# A nanobody against the sulfurtransferase subunit TusD

The target, TusD from Gammaproteobacteria: MNYTLVVYGAPYSTQASHSALRLAEALPAQGHRVTTVFFYHDGVHNGSSLMQPPQDEPHLLARWRALHADQQCELLVCVAAAVKRGIHDASEATRHGHEAHALEAPFELTGVGQLLVASQHSDRTVTFAP

The starting binder, a nanobody: QVQLQESGGGLVQPGGSLRLSCAASGSIESLHLVGWYRQDPGKGRELVALIVRNGRLIYAGSVKGRFTISRDNAKNTVYLEMSSLKPEDTAVYYCNARDTYSEDLDEPFWGQGTQVTVSS

Structure prediction before any mutation:
């Protein structure tokens, strides 16, 4: 089955991101695949390339990047929720006159309407709230 | 607020081709989704094709390989090139767009629709 995951909870503040990663990493062994992870609300912080956890904590950003590489899944971040919370890619930073940005490939900024499209093309949609 | 106006519909024989156009009153480059839905009488609107803000194209399985969506940002126009048309492609075709910065899933912009009829 194809899965869309929706992540509302911030990394390192709730279990939402960790739980989503654990499910996504386990799905291939069951013959399933994550096609899209959509980061919404505080979940948009998962897209920050500036995250640097202590060495004794999981590197959630690295795990998201590995998921993208291994399963060819899209990592989509709601642009409205992200820019409101200070998470910009290069294009949005320029548009808003910022000299720095945090969001890099493979994460992509998109509108919340893309969640509807992704869900309609998935067999299951699973939400991870704080 | 963006206003959308479709054109290019009409009657065509099976196997024929049509090009639909959607002219927008504002910039389409800043919209995160622009594209086409279609509707049979008495049914809901179904996705046909979309352009994501990053340029990625999305097609319904029933039209993949036969339809091509494109845009011309300078003209604020979205196109749907339809080929190998079948009777089941008969519908009203609606242009659709969503604002990049809206968090409201229920606020798309719709055109008025253009009729496509595929009949012998």
């Amino acid at each position: 089955m194809n899965y869309t995951l929706v992540v509302y909870g911030a990394p390192y503040s709730t279990q939402a991101s960790h739980s989503a990663l654990r499910l996504a990493e386990a799905l291939p062994a069951q013959g399933h695949r994550v096609t899209t992870v959509f980061f919404y609300h505080d979940g948009v912080h998962n897209g920050s390339s500036l995250m640097q956890p202590p060495q004794d904590e999981p590197h959630l950003l690295a795990r998201w990047r590995a998921l993208h590489a291994d399963q060819q899944c899209e990592l989509l971040v709601c642009v409205a929720a992200a820019v409101k919370r200070g998470i910009h890619d290069a294009s949005e930073a320029t548009r808003h006159g910022h000299e720095a940005h945090a969001l890099e490939a493979p994460f992509e900024l998109t509108g919340v309407g893309q969640l509807l499209v992704a869900s309609q093309h998935s067999d299951r949609t699973v939400t991870f709230a704080p | 607020q963006v206003q959308l106006q479709e054109s290019g519909g009409g009657l065509v024989q099976p196997g024929g081709s049509l090009r639909l156009s959607c002219a927008a009153s504002g910039s389409i480059e800043s919209l995160h989704l622009v594209g086409w839905y279609r509707q049979d009488p008495g049914k809901g609107r179904e996705l046909v094709a979309l352009i994501v803000r990053n340029g990625r194209l999305i097609y319904a399985g029933s039209v993949k390989g036969r339809f091509t969506i494109s845009r011309d940002n300078a003209k604020n126009t979205v196109y749907l090139e339809m080929s190998s048309l079948k009777p089941e492609d008969t519908a009203v075709y609606y242009c659709n767009a969503r604002d990049t910065y809206s968090e409201d899933l229920d606020e798309p912009f719709w055109g008025q629709g253009t009729q496509v009829t595929v009949s012998s």

The site is largely helical. The binder's CDR1 and CDR2 loops lie along the target's stretch from Gly111 to Val117, while CDR3 reaches toward the target's Val79, Ala80, Lys84, Glu92 and Arg95. Residues are numbered sequentially along each chain, without an antibody scheme.

All structures here come from models, and every effect on binding is computed from them rather than measured. Each design is compared with the working design, the best so far, and its replacements carry forward only where stated.

## CDR1 and CDR3 around the target's Gly111

How do Leu33Ser in CDR1 and Arg98Lys in CDR3 affect the starting binder? The pair probably underperforms it. Leu33 originally rests on the target's Gly113, and Arg98 grazes the target's Gly113 and Leu116. The variant has no reliable pose, so losing leucine's nonpolar bulk is only one possible cause.

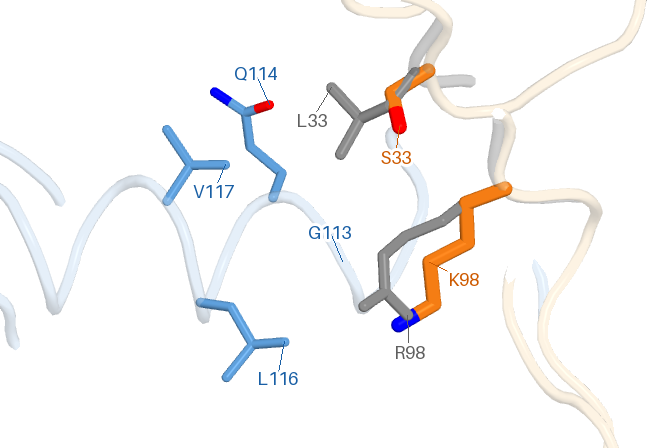
Leu33Ser and Arg98Lys laid onto the earlier pose near the target's Gly113 and Leu116, with old side chains gray, new ones orange and target residues blue. The close-ups each come from a single predicted structure, whose polar contacts are dashed; the discussion ignores those that don't recur across predictions.

Is a design with Thr100Phe in CDR3 predicted to bind more tightly? Yes, far more tightly. Threonine only brushes the target's Val79 and Gly111, whereas phenylalanine lies against both and against Thr110. A broad ring plausibly covers surface that a short side chain leaves open. The binder's His32 also trades a hydrogen bond to the target's Gly113 backbone for bonds to Thr110 and the Gly111 backbone. Phe100 enters the working design.

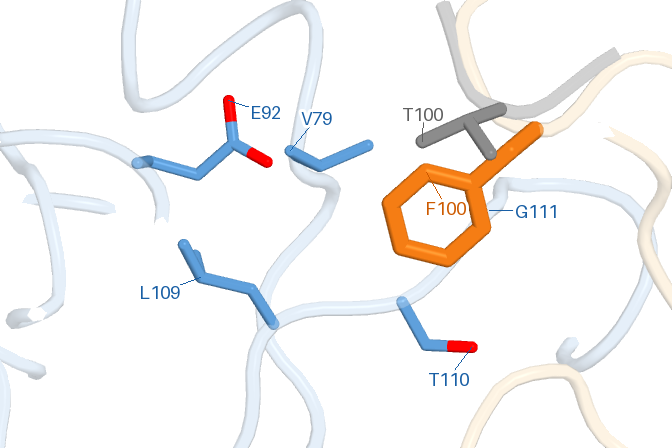
Thr100Phe beside the target's Val79, Thr110 and Gly111.

Which is expected to bind more tightly, the His32Glu variant in CDR1 or the working design? The working design. Glutamate keeps histidine's contacts with the target's Gly111 and Gln114 and adds a hydrogen bond to Gln114, but gives up the bond to Thr110. The binder's Arg56 also loses its salt bridge to the target's Glu108. In this setting, the losses seem to outweigh the gain.

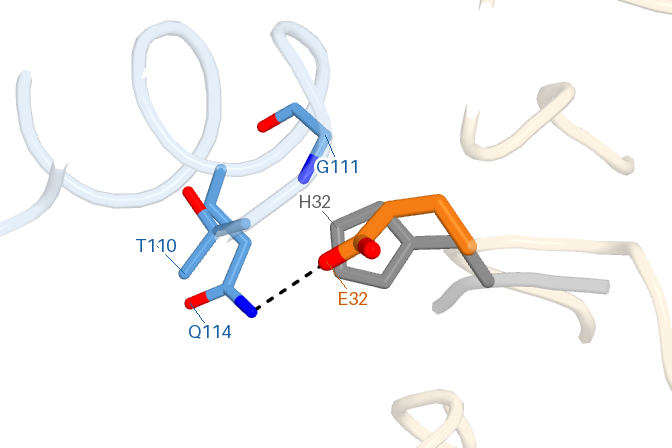
His32Glu with the target's Thr110, Gly111 and Gln114.

Do Phe100Leu and Leu105Phe, both in CDR3, disrupt the modelled association? Yes, severely. Beforehand, Phe100 covers the target's Val79, Thr110 and Gly111, and Leu105 meets the target's Val112 and Leu116. Afterward, the binder cannot be placed with confidence. Both positions stay hydrophobic, which suggests that shape matters at one or both.

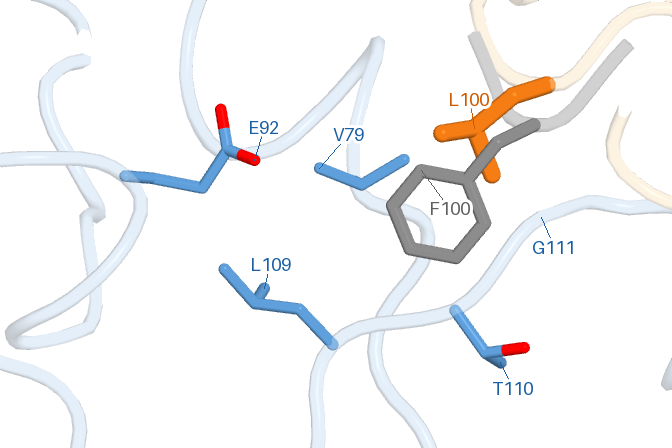
Phe100Leu near the target's Val79, Thr110 and Gly111.

What does Asp104Gly in CDR3 do to the binder? It probably falls far short of the working design. Aspartate hardly touches the target's Val112, yet with glycine no dependable pose emerges. So faint a contact does not explain the result. Glycine may give the loop too much freedom.

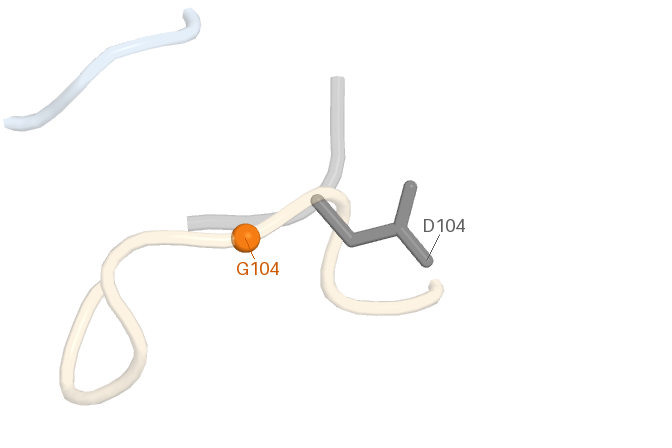
Asp104Gly, with no target residue close enough to draw.

## The target's Gly113 to Gln120 stretch and the neighboring loops

Does a design with Leu50Trp in CDR2 and Asp99Leu in CDR3 bind more tightly in the prediction? Yes, it does. Leu50 just reaches the target's Val117, while tryptophan spreads across Leu116, Val117 and Gln120, a helical surface suited to a large ring. Position 99 makes no lasting contact with either side chain. The contacts point toward tryptophan, but the two replacements are not tested apart.

Nearby, the binder's Leu33 gains the target's Leu116, and His32 exchanges its bond to the target's Thr110 for one to the Gly113 backbone. The binder's Arg56 loses its salt bridges to the target's Glu74 and Glu108. Both replacements join the working design.

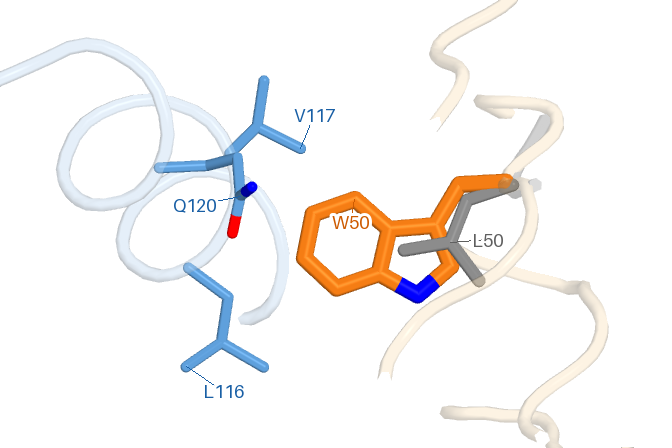
Leu50Trp by the target's Leu116, Val117 and Gln120, with the old binder laid onto the new pose.

Between the Ser102Gly variant in CDR3 and the working design, which has the stronger predicted binding? The working design, by a wide margin. Serine only skims the target's Cys78, Ala80 and Val112, and the glycine variant finds no convincing pose. As at position 104, the cost may lie in a looser loop.

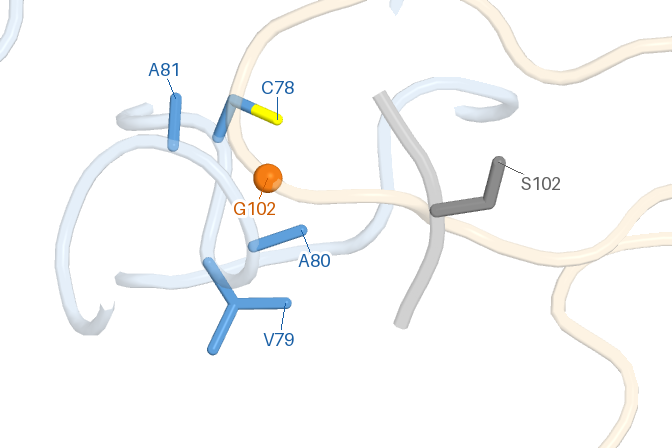
Ser102Gly laid onto the earlier pose near the target's Cys78, Val79, Ala80 and Ala81.

Is Arg98Ser in CDR3 expected to disrupt association? Yes, it weakens it. Arginine now leans on the target's Leu116, while serine keeps no regular contact. Arginine's long chain can act as a packing surface, and serine is probably too short to substitute.

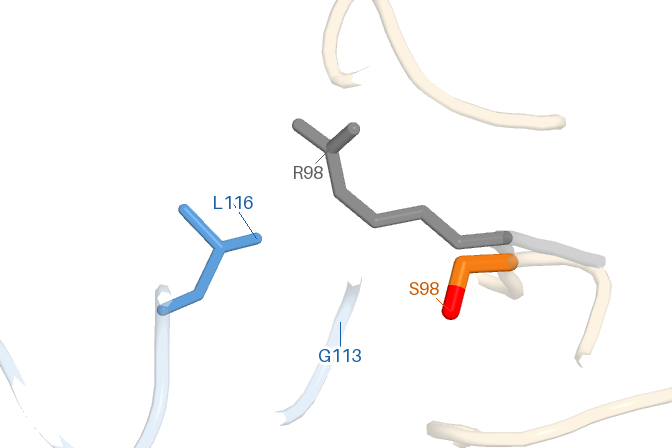
Arg98Ser with the target's Gly113 and Leu116.

How does His32Glu fare with Trp50 and Leu99 in place? It probably outperforms the working design. Glutamate keeps the packing against the target's Gly111, Gly113 and Gln114 and the hydrogen bonds to Gln114 and the Gly111 backbone, dropping only the bond to the Gly113 backbone. The binder's Val52 gains contact with the target's Gln114.

The contacts do not fully explain the reversal. However, the bond to the target's Thr110 and the salt bridge to its Glu108 are already gone, so the replacement may now have less to lose. Glu32 is carried forward.

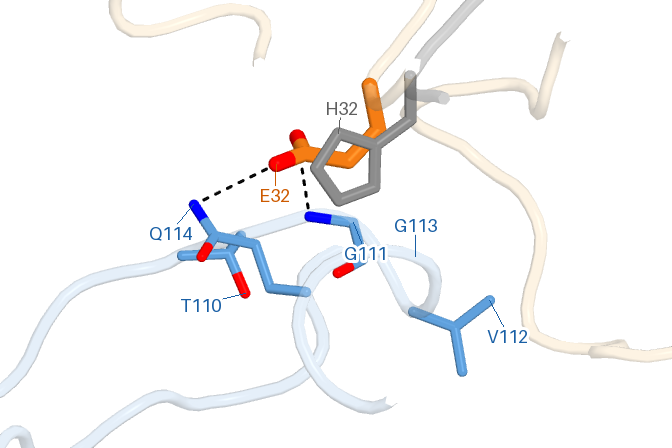
His32Glu beside the target's Gly111, Gly113 and Gln114.

## The aromatic contacts and their surroundings

Would Phe100Ala give tighter predicted binding? No, much weaker. Phenylalanine presses on the target's Val79 and Thr110, whereas alanine makes only glancing contact with Val79, Ala80, Gly111 and Val112. The binder's Trp50 also slips off the target's Gln120. Together with the threonine result, this suggests that a small side chain cannot fill the space.

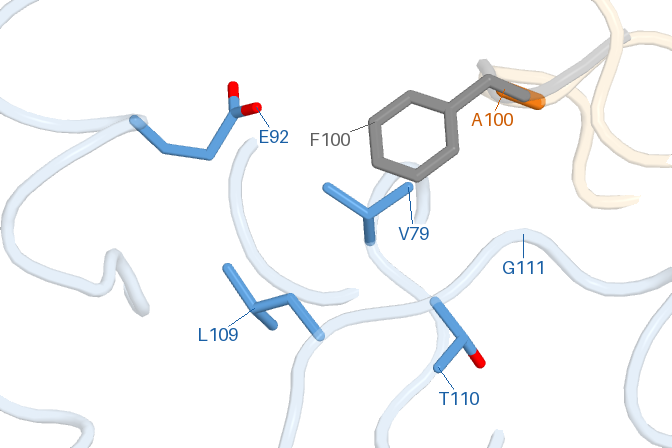
Phe100Ala near the target's Val79, Thr110 and Gly111.

Which should bind more tightly, a design with Trp50Thr and Tyr101Trp or the working design? The working design, and by a lot in the model. Thr50 retains none of tryptophan's hold on the target's Leu116, Val117 and Gln120. In CDR3, Trp101 still meets the target's Val79 and Glu92 and adds Ala80 and Val83, but lacks tyrosine's hydrogen bonds to Glu92 and Arg95. The binder's Leu33, Leu47 and Ile58 each lose a contact too. Either replacement could be responsible.

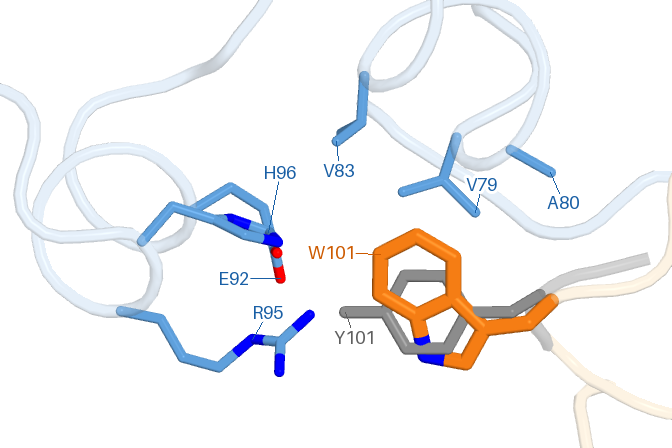
Tyr101Trp among the target's Val79, Ala80, Val83, Glu92 and Arg95.

Does Asp104Glu disrupt the computed association? No, it is about unchanged. Both acids sit at the fringe of the target's Tyr40 and Val112. An extra methylene preserves the charge and, unlike glycine, presumably preserves the loop's shape.

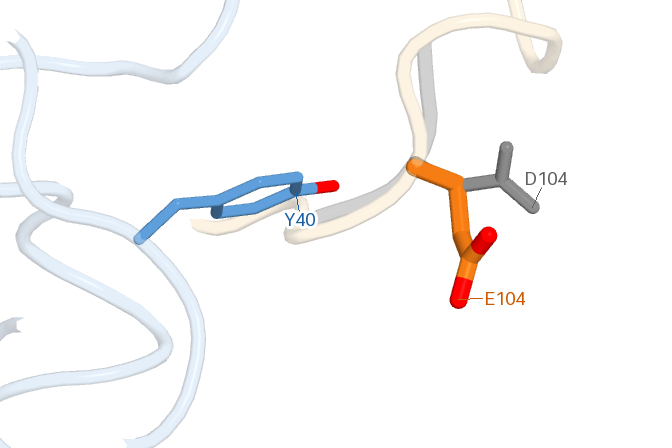
Asp104Glu near the target's Tyr40.

What effect do Leu33Tyr and Phe100Asn have together? The design is predicted to do far worse than the working design. Leu33 had been nestled against the target's Gly113, Leu116 and Val117, and Phe100 against the target's Val79 and Thr110. No credible pose remains. Tyrosine may crowd the first patch, or asparagine may be too small and polar for the second.

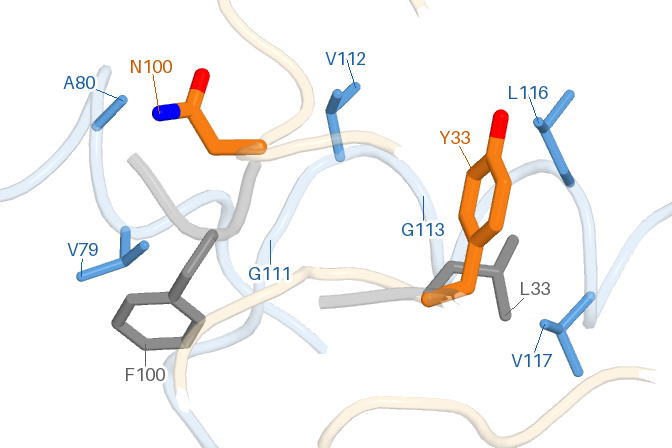
Leu33Tyr and Phe100Asn laid onto the earlier pose near the target's Val79, Gly113, Leu116 and Val117.

Does a design with Leu33Val and Asp104Phe bind more tightly in the model? No, less tightly. Valine keeps the target's Gly113 but no longer reaches Leu116 or Val117. Phe104, like aspartate, only brushes the target's Tyr40 and Val112. The shortening at position 33 is the visible loss, although removing the acid could contribute.

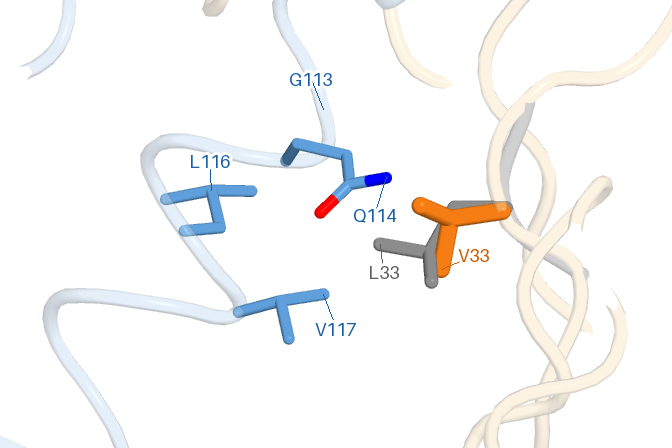
Leu33Val by the target's Gly113, Leu116 and Val117.

Of the variant with Phe100Glu and Tyr101Glu and the working design, which is the tighter predicted binder? The working design, by far. The two rings share the target's Val79, with Phe100 also on Thr110 and Tyr101 bonded to Glu92 and Arg95. With two glutamates, the pose becomes uncertain. Their charges are likely a poor match for a nonpolar valine and the target's own acidic Glu92.

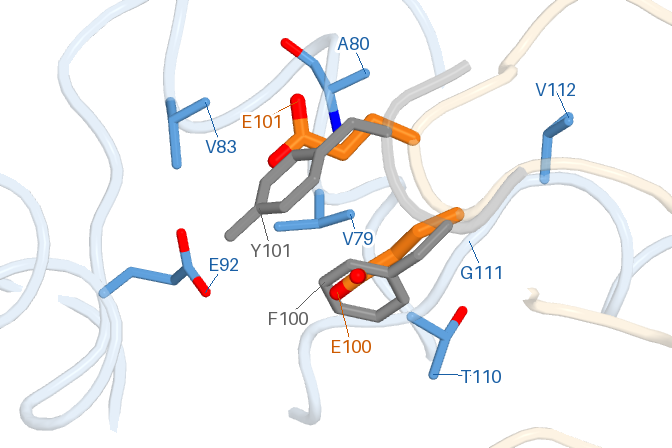
Phe100Glu and Tyr101Glu laid onto the earlier pose near the target's Val79, Glu92 and Thr110.

Are Trp50Phe and Ser102Phe predicted to disrupt association? Yes, badly. Although aromatic, Phe50 makes no stable contact where tryptophan spans the target's Leu116, Val117 and Gln120. Phe102 merely grazes the target's Ala80 and Val112, much as serine does, and the binder's Glu103 shifts its packing from the target's Ala80 to Tyr40. Position 50 may need tryptophan's reach, but bulk at 102 could also distort the loop.

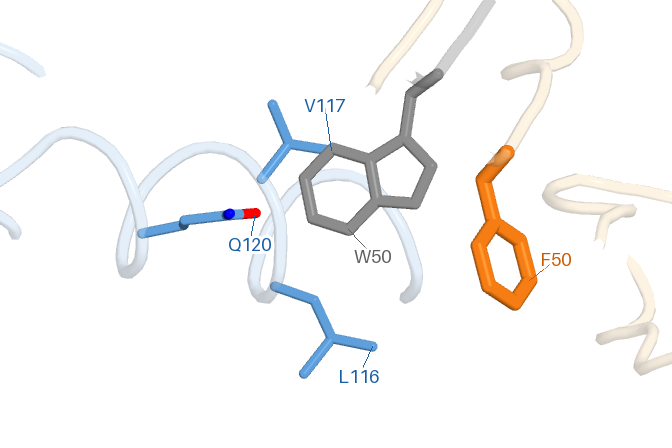
Trp50Phe with the target's Leu116, Val117 and Gln120.

## The polar edges

How does Glu103Phe in CDR3 affect the binder? It probably matches the working design. Glutamate forms salt bridges with the target's Lys84 and Arg85 and lies against Ala80 and Ala81. Phenylalanine forfeits the bridges but packs against the target's Ala80 and Lys84, and the backbone hydrogen bond to Tyr40 survives. Nonpolar contact apparently makes up for the lost charge pairing. The working design keeps Glu103.

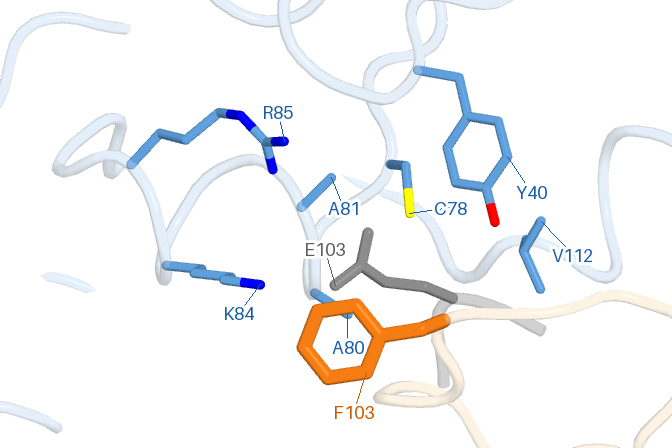
Glu103Phe among the target's Tyr40, Ala80, Lys84 and Arg85.

Is tighter binding expected from Asn54Ser in CDR2? No, weaker binding. Asparagine lightly touches the target's Gln114, and the shorter serine loses that contact. The binder's Val52 also leaves the target's Gln114, and Glu103 leaves the target's Ala80, so asparagine may help seat the binder more broadly.

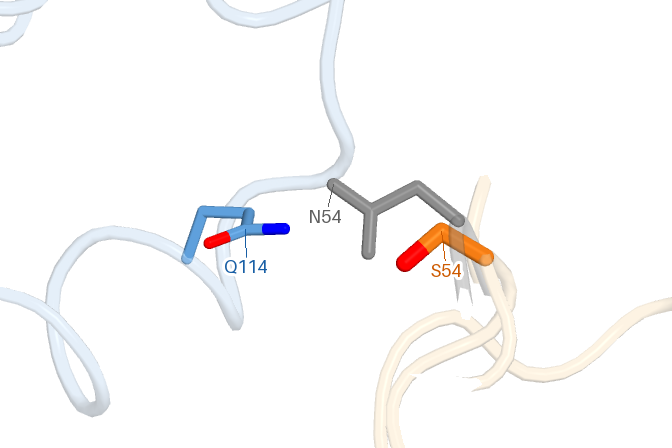
Asn54Ser near the target's Gln114.

## The interface as a whole

The best design carries His32Glu, Leu50Trp, Asp99Leu and Thr100Phe. It is predicted to bind far better than the starting nanobody, with moderate confidence in the modelled interface.

Its sequence: QVQLQESGGGLVQPGGSLRLSCAASGSIESLELVGWYRQDPGKGRELVAWIVRNGRLIYAGSVKGRFTISRDNAKNTVYLEMSSLKPEDTAVYYCNARLFYSEDLDEPFWGQGTQVTVSS

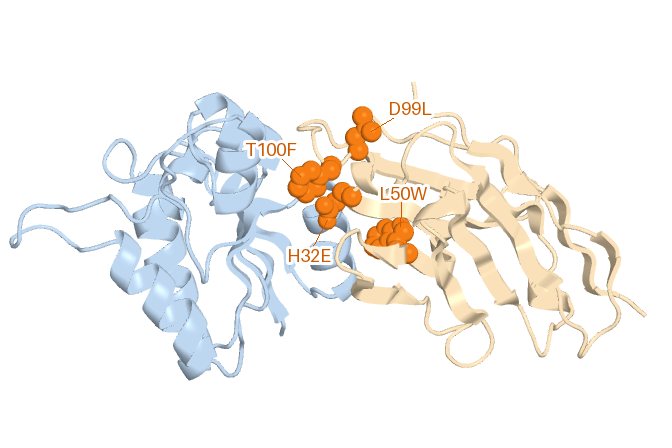
The final complex, with the target pale blue, the binder pale orange and the side chains that differ from the start as orange spheres.

The predictions favor a binder that covers two patches. One, around the target's Val79 and Thr110, takes phenylalanine at binder position 100, the best-supported single gain. Beside it, the binder's Tyr101 offers both a ring and hydrogen bonds to the target's Glu92 and Arg95. The other patch, around the target's Leu116, Val117 and Gln120, takes the binder's Trp50, with Leu33, Leu105 and the long chain of Arg98 alongside. Support for positions 33, 50, 101 and 105 comes only from paired replacements.

Between the patches, the target's Gly111 and Gln114 suit a hydrogen-bonding side chain at binder position 32, where glutamate is favored only with Trp50 and Leu99 present. Binder position 103 accepts glutamate or phenylalanine, and 104 accepts either acid. The models argue against small side chains at 100, serine at 54 or 98, and glycine at 102 or 104, even where the original residue scarcely touches the target.